A histidine on a helix of the tyrosine recombinase XerC from Ruminobacter lay at the center of the site, with basic side chains around it and a nonpolar patch nearby. The binder was a 64-residue miniprotein with three strands and a helix. All structures and effects on binding were predictions, plausible estimates at best, and none was measured.

Target sequence: MQNTKYSLFYEEVSDFINYLTYEKRYSAHTVKSYERELHHFIEVLNKKLSELTSFADASEHDLRLGIRETTSLVSDKENISNRSRAHLVSTLKSFYKYLVLMGQIKINPMADIKTPKFTADLPAYLTYEQFEKLSRLPDDPSPKDYRDRAIVELLFASGVRVSELVSIQISDIDFEKMEIRIIGKGNKERIVPFGSYSLQAMMEWFAVRDLLAAPDCDYLFVNRFGEQMTTRAVQISIKKMGLTADIPLKITPHKLRHSFATEMLAGGADIRVVQEILGHTSLSVTQIYLHLDIERLKDVYTKAHPLALMDGNTSEQKE

Starting binder sequence: LRDRDNISPFIDLLPGEDGISYYYAFSVLILEEDGSVKALEFEFPAEEFTEEKEEEAVDFFADQ

The two are predicted to dock like this:
């Protein structure tokens, strides 16, 4: 039996969905996720606030009640509840920003509602000092130790994905220009800079690489069989390095990319330059590689990245 | 009109602790007006991974 009560909720959502699709250019799956979540929220509002018929008429109190009721059936784990609530709050904030933009309301009732956080508030990235500890060679280093150091140095220096790193071939590297050609998601190429510290680490690895590499292997980094490394093998090596250095953070390839991006932004790099080097952008929006020439990227990199250039002090190496 | 100039989202597919499963680690870096950097992080099981899920994760962060 069909509900005959008139309301504007579904029309308001339909207009927003069109905006996301045609103006924001969000993917069909993202748009469907937003629509499904807002439709579920409408069902909660209809049940708990039966006289409310439009999002434009909802107060902050109405929305807080709706959010609480929508997330009250959450699982046994508090972190899952916060993740669910964070998603809903983010969706509602985006929706109400749209209503303000279109002039449907003047005062945004979501403005003072805080988004819950997944983690315990501290951004967990490596400091420069922690990175130095992480990348330090042990006494009497093996070829594997030189390899693992070069891996960590390159991940932090260039912000490449671990899947990209394991696929780097020697021919992809210009050691003189300190550039690497990377083939990323969707077979899109980019050139990323790296710095003098990672160059030195790679050259020291290259001096011993032939002790591990199979004769015909062109991959920069090889496993103990002399073949291309897996992403799992890199992650295991990085985890061991973090434990050996007694660093109180979980060390993963993602953590190193996070630390790269953080250091670049803190050093004053334009956020769009950082995005281009990382090789990510929103895939649901037209990817805008700024199409910056490599010399502009290198200039920004050199000025922002703390390990772009060595200070040329050989006494530090003796310690 | 444009409010995305201060956001840098990115995602990685990583092996799980059991050596068999995979997960996505998802970060958004937000550059504040005072030059400080703020981060939001999420993890997703990879058994539900599609290219569409990756796009959803990026778009979700872009709307914060």
């Amino acid at each position: 039996m069909q509900n005959t009560k008139y309301s504007l909720f579904y029309e308001e959502v339909s207009d927003f969905i069109n905006y996301l699709t045609y103006e924001k250019r969000y993917s069909a799956h993202t748009v469907k996720s937003y629509e499904r979540e807002l439709h579920h929220f409408i069902e909660v509002l209809n049940k708990k606030l039966s006289e409310l018929t439009s999002f434009a008429d909802a107060s902050e109190h109405d929305l807080r009640l709706g959010i609480r009721e929508t997330t009250s059936l959450v699982s046994d784990k508090e972190n899952i509840s916060n993740r669910s609530r964070a998603h809903l709050v983010s969706t509602l904030k985006s929706f109400y920003k749209y209503l303000v933009l279109m002039g449907q309301i003047k005062i945004n009732p979501m403005a003072d509602i805080k988004t819950p956080k997944f983690t315990a508030d501290l951004p967990a990235y490596l400091t420069y000092e922690q990175f130095e500890k992480l990348s330090r060679l042990p006494d009497d280093p093996s070829p594997k130790d030189y390899r693992d150091r070069a891996i960590v140095e390159l991940l932090f220096a260039s912000g490449v994905r671990v899947s990209e790193l394991v696929s780097i071939q020697i021919s992809d590297i210009d050691f003189e220009k300190m550039e690497i050609r990377i083939i990323g998601k969707g077979n899109k190429e980019r050139i990323v800079p790296f710095g003098s510290y990672s160059l030195q680490a790679m050259m020291e690895w290259f001096a011993v690489r032939d002790l591990l590499a199979a004769p015909d292997c062109d991959y920069l980094f090889v496993n103990r069989f002399g073949e291309q490394m897996t992403t799992r093998a890199v992650q295991i090596s990085i985890k061991k390095m973090g434990l050996t250095a007694d660093i109180p953070l979980k060390i993963t390839p993602h953590k190193l990319r996070h630390s790269f991006a953080t250091e670049m932004l803190a050093g004053g790099a334009d956020i769009r330059v950082v995005q281009e080097i990382l090789g990510h952008t929103s895939l649901s929006v037209t990817q805008i590689y700024l199409h910056l020439d490599i010399e502009r990227l290198k200039d920004v990199y050199t000025k922002a990245h703390p390990l772009a250039l060595m200070d040329g002090n050989t006494s530090e190496q003796k310690e | 009109l444009r409010d995305r100039d201060n956001i840098s989202p990115f995602i990685d597919l990583l092996p799980g602790e059991d050596g068999i499963s995979y997960y996505y680690a998802f970060s958004v870096l937000i550059l504040e007006e005072d030059g400080s950097v703020k981060a939001l992080e999420f993890e997703f099981p990879a058994e539900e991974f599609t290219e569409e899920k990756e796009e959803e994760a990026v778009d979700f962060f872009a709307d914060q």

In the starting model, that histidine, H254, met binder residues F10, D12, A25 and S27. Each variant was built from and compared with the working design, the best so far, which was initially the starting sequence.

The variant E41L/F42I altered two neighbors in the binder's third strand, where E41 had formed a salt bridge with target K255 and F42 had rested against target F118. The calculation rated it about level with the working design, which was retained. In a shifted pose, L41 lay against target A124, H254 and K255, I42 met target R83 and F118, and binder D12 paired with target R161. The new contacts may have roughly compensated for the lost salt bridge.

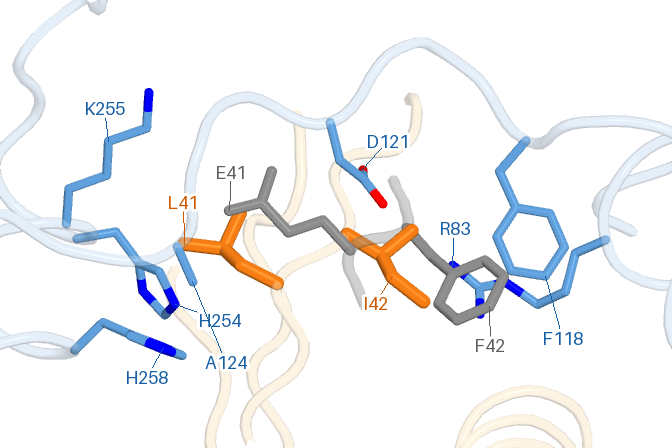
E41L/F42I near target R83, F118, A124 and K255, with old side chains in gray, new ones in orange and target residues in blue. Only one of the repeated predictions is pictured each time, with dashes for its possible hydrogen bonds; the discussion ignores those that don't recur across predictions.

L14I/Y22A changed a first-strand leucine that contacted target P253 and a second-strand tyrosine with no lasting target partner. The variant underperformed in silico and was dropped. It could not be placed reliably on the target, so its contacts offered no explanation. Altered branching at position 14 or loss of the tyrosine ring from the binder's fold could have been responsible.

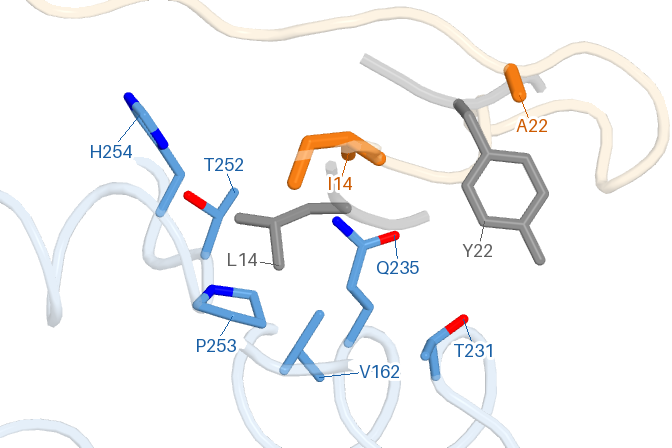
L14I/Y22A with target Q235, T252, P253 and H254.

In the binder's helix, E56D/F60L shortened a glutamate that grazed target T30 and S33 and replaced a phenylalanine lying against target S90. The calculation disfavored the pair. No dependable pose emerged, but aspartate generally supports helices less well than glutamate, and leucine may not have filled the space left by the ring.

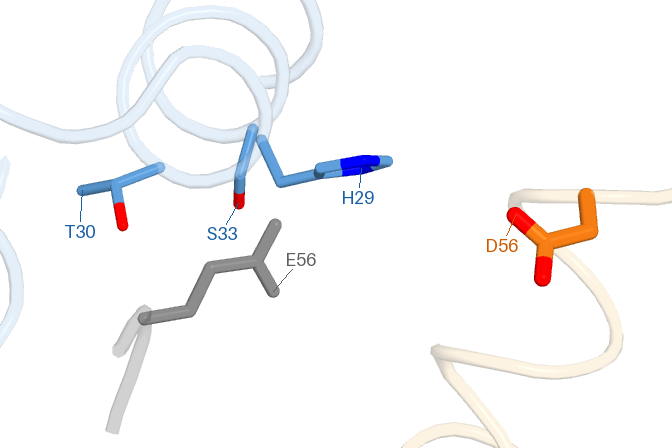
E56D overlaid on the earlier pose, beside target H29, T30 and S33.

F26H/E54D involved two residues at the margin of the interface: F26 in the second strand brushed target H254, and E54 in the helix brushed target L283. This variant underperformed the working design in silico, and its placement was uncertain. Since neither original residue had much contact to lose, a more polar strand residue or a less stable helix may have unsettled the binder itself.

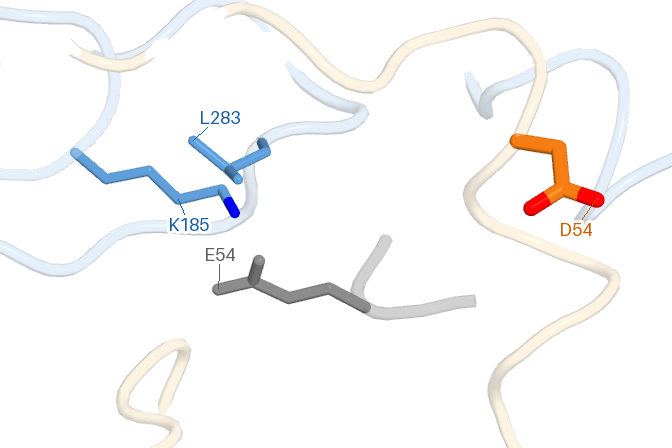
E54D superimposed on the earlier pose, with target K185 and L283.

I11T/A39N put polar side chains on the first and third strands. I11 had made only glancing contact with target R161 and R257, as had A39 with target P123 and H258. The variant was favored by the calculation and became the working design. The pose shifted, and T11 hydrogen-bonded to the backbone of target T281 through both its backbone and its side chain. N39 settled against target Y125 and H258 and hydrogen-bonded to H258 and T262, while binder L29 reached target T262 and binder F42 reached target R83. Both new residues appeared to have found polar partners, so neither could be credited alone.

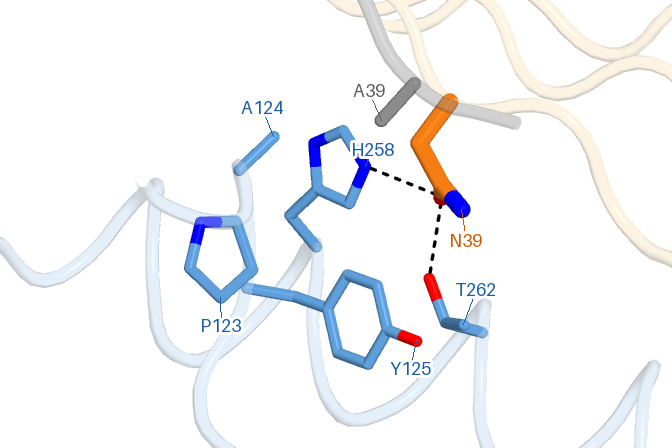
A39N among target P123, Y125, H258 and T262.

I7W/E55A enlarged a first-strand residue that skimmed target I271 and Q275 and trimmed a helix residue that skimmed target S284. The calculation disfavored it. W7 made only slight contact with I271, and A55 remained marginal at S284. Binder T11, P15 and E17 gained contacts with target R257, Q235 and K250, respectively, but binder S27 and L29 lost their packing against target H258 and T262. Those central losses may have outweighed the gains.

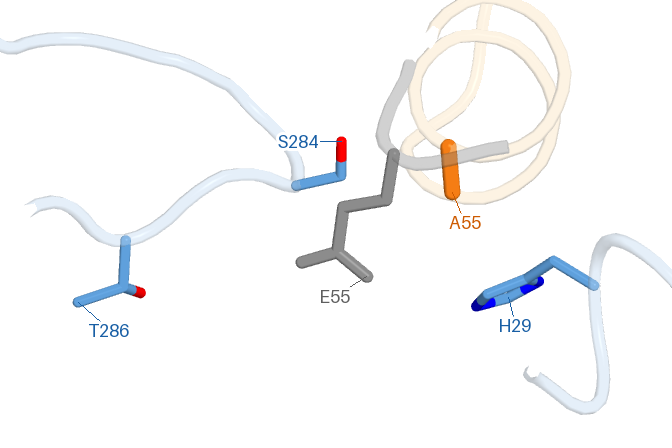
E55A near target H29, S284 and T286.

The single change S8L replaced a first-strand serine that sat against target I271. It outperformed the working design in silico and was carried forward. The leucine kept that contact and extended to target V274, Q275 and L278. This largely nonpolar helix face probably suited a larger aliphatic side chain, which could cover surface that the small, polar serine had left open.

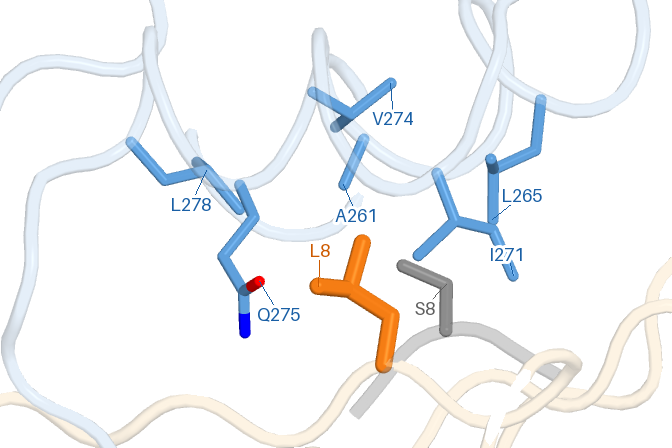
S8L beside target I271, V274, Q275 and L278.

L14N/F60I changed the first-strand leucine next to target P253 together with the helix phenylalanine, which by then had no consistent target contact. The variant was strongly disfavored by the calculation and gave no trustworthy pose. Both positions had also been changed in earlier variants that lost ground, suggesting a preference for the original side chains, although neither was tested alone.

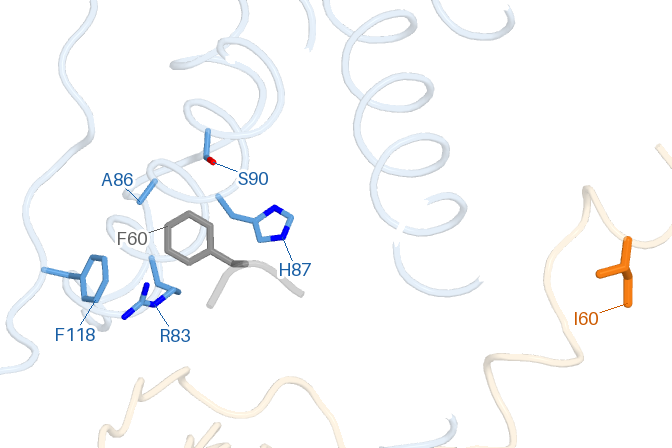
F60I overlaid on the earlier pose, near target H87, S90 and F118.

In F42E/E48L, the third-strand phenylalanine had lightly touched target R83 and F118, while the loop glutamate had no regular target partner. The pair underperformed by a wide margin in silico. Its position on the target was unresolved, leaving the cause unclear. A further acid between binder E41 and E43 may have been unfavorable, as may a hydrophobic residue in the loop.

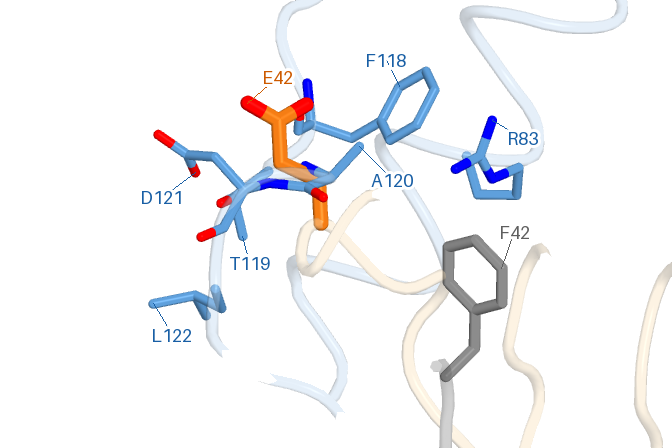
F42E placed on the earlier pose, with target R83, F118 and D121.

L31S altered a second-strand leucine at the fringe of target L265 and I271. The calculation disfavored it heavily, and no reliable complex was obtained. So slight a contact hardly explained the size of the effect. The leucine may instead have supported the binder's own hydrophobic packing or sheltered the edge of the nonpolar patch, roles that serine would fill poorly.

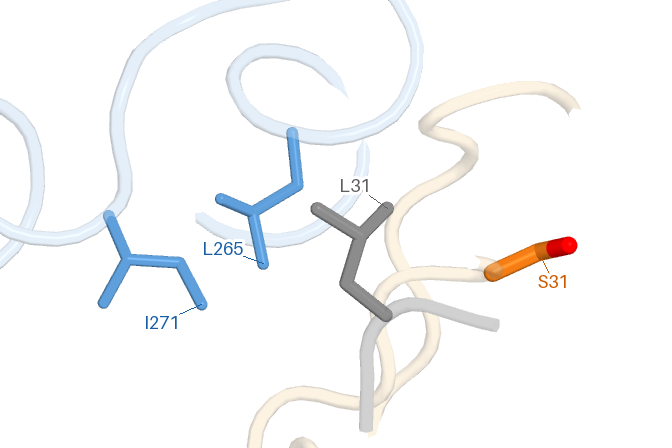
L31S superimposed on the earlier pose, beside target L265 and I271.

R4E/F10N reversed the charge of a loop residue that grazed target T286 and Q287, and replaced a first-strand ring nestled among target H254, R257, H258, A261 and L278. In silico, the variant greatly underperformed the working design. It had no well-defined pose. Loss of the ring from the middle of the site seemed the likelier cause, since asparagine is smaller and polar, but the charge reversal could have contributed.

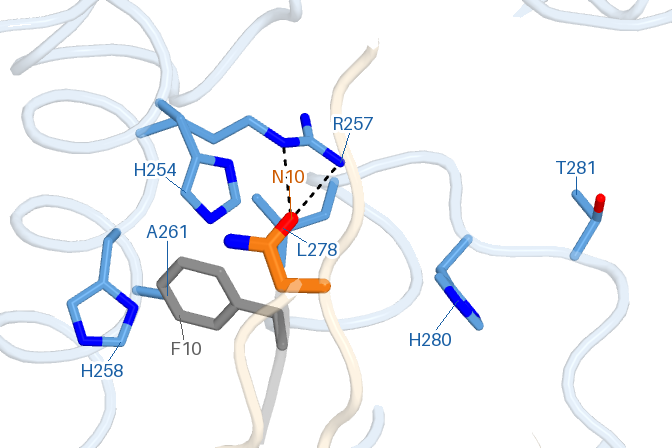
F10N among target H254, R257, H258, A261 and L278.

F61L exchanged a helix phenylalanine that leaned on target F118 for a smaller hydrophobic residue. The calculation was essentially indifferent, and the working design kept F61. The pose shifted, L61 had no persistent target contact, and binder E41 came against target A124. The contact between the two rings therefore appeared dispensable, at least with leucine in this position.

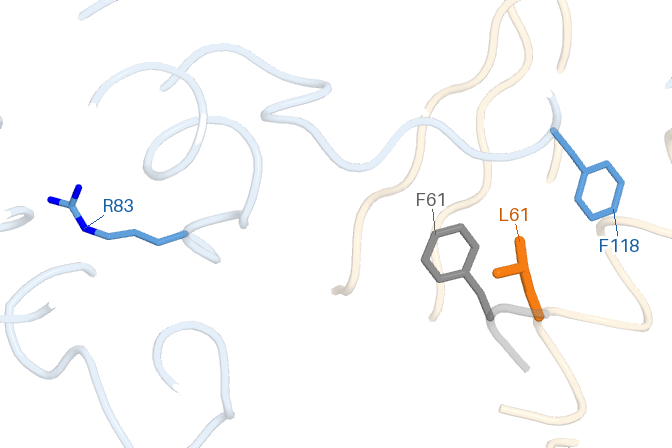
F61L near target R83 and F118.

G19E/F61T replaced the same partner of target F118, along with a loop glycine that just reached target R232. This combination was sharply disfavored by the calculation and could not be positioned with confidence. Given that leucine had been tolerated, threonine may have been too polar or too poor a helix former at position 61. Alternatively, the loop may have needed the backbone freedom of glycine.

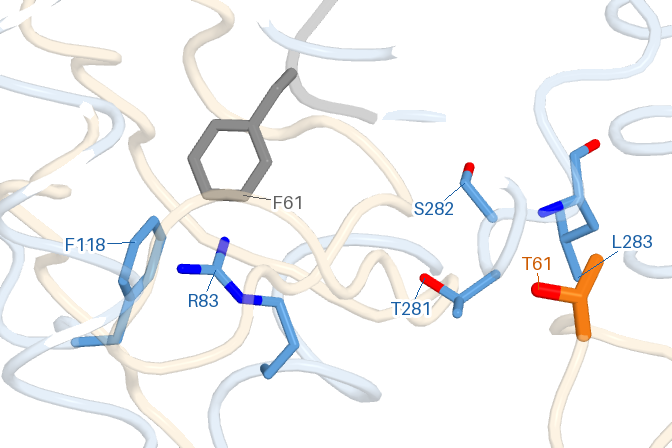
F61T overlaid on the earlier pose, with target R83, F118 and L283.

P15Q/L40Y changed a first-strand proline that lay against target T231 and R232 and made a backbone hydrogen bond to target Q235, plus a third-strand leucine that brushed target H258. The variant outperformed the working design in silico and replaced it. Q15 kept the R232 contact and the backbone bond, while Y40 only skimmed target A124 and H258. In the shifted pose, binder L14 reached target Q235 and binder Y23 hydrogen-bonded to target K250. The benefit may have come from this repositioning, as the new side chains added little direct contact.

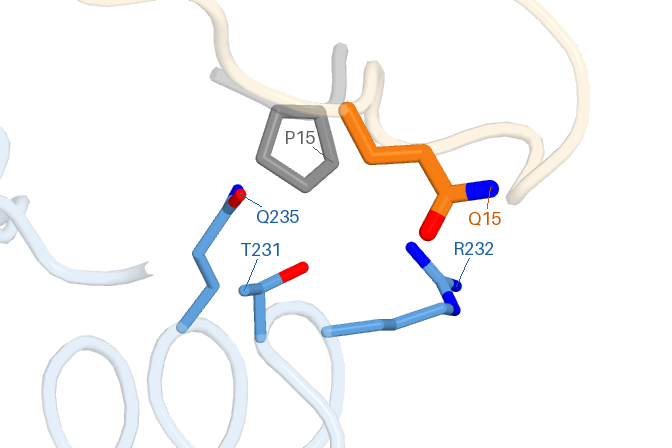
P15Q beside target T231, R232 and Q235.

D5I/E43Y removed two acids from the binder: D5, in a loop, had lightly touched target I271, and E43, in the third strand, had formed a salt bridge with target K250. The variant underperformed severely in silico, with no credible pose. Losing a charge pair against this basic surface was a plausible cause, though the two changes were not separated.

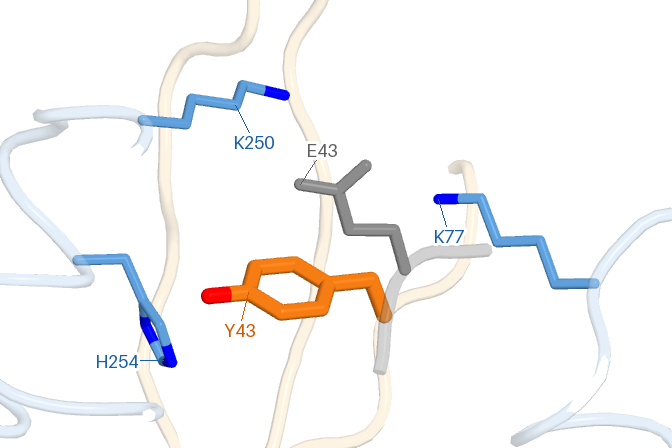
E43Y placed on the earlier pose, near target K77, K250 and H254.

Q15F/F42K changed the first-strand glutamine that contacted target R232 and Q235 and the third-strand phenylalanine that rested on target F118. The calculation favored the variant, and both changes were kept. F15 lay against R232 and preserved the backbone bond to Q235, whereas K42 only grazed target T119. As the pose shifted, binder D3 hydrogen-bonded to target T30 and the backbone of target S27, and binder R4 met target Y34. Binder L8 and E41 lost their packing against target L278 and H254, respectively. An aromatic ring can pair well with arginine, and lysine may have suited its acidic neighbors on the strand, but neither effect was isolated.

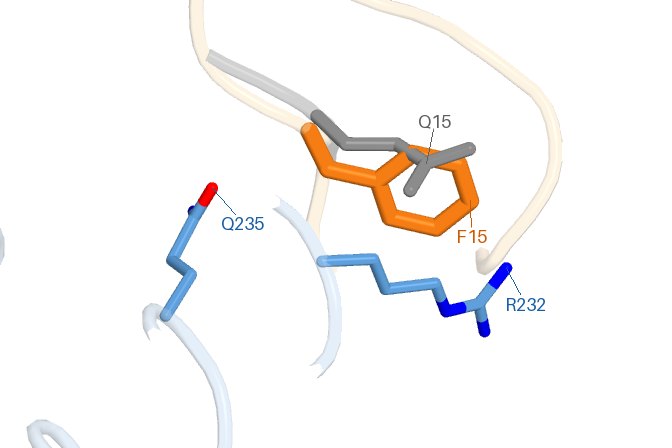
Q15F with target R232 and Q235, the old binder overlaid on the new pose.

This variant was the best overall and far outperformed the starting design in silico. It carried S8L/I11T/P15F/A39N/L40Y/F42K, and its interface was predicted with confidence.

Final binder sequence: LRDRDNILPFTDLLFGEDGISYYYAFSVLILEEDGSVKNYEKEFPAEEFTEEKEEEAVDFFADQ

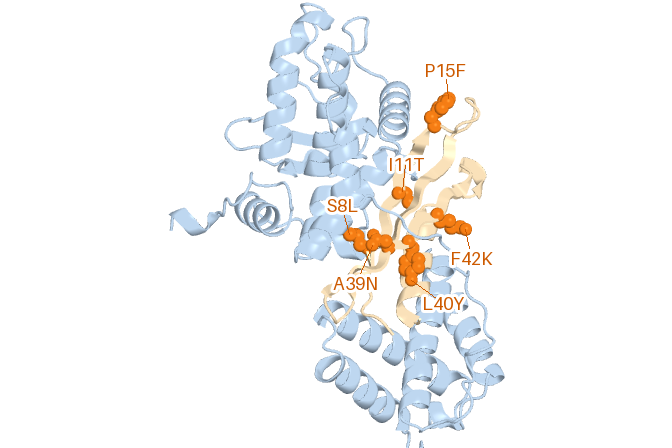
The whole final complex, with the target in pale blue, the binder in pale orange and side chains that differ from the start as orange spheres.

Taken together, the predictions favored a binder whose strands covered target H254, R257 and H258. The core comprised an aromatic ring at binder position 10, an acid at 12 paired with target R257, and small hydrogen-bonding side chains at 27 and 39, with asparagine at 39 favored jointly with threonine at 11. Aliphatic residues suited the surrounding surface: binder L8 against target I271 and V274, binder L29 and V37 against target L265, and binder L14 against target P253. At the rim, binder E17, E41 and E43 paired with target K239, K255 and K250, while binder F15 met target R232 and binder Y40 met target A120 and L122.

The predictions argued most clearly against placing a small polar residue where the binder had a large hydrophobic one, even if it scarcely reached the target. This was shown directly at position 31 and suggested by paired changes at 10, 14 and 61. Variants that replaced F60, added an acid at 42 or removed the acids at 5 and 43 were also disfavored, although none of those changes was tested alone.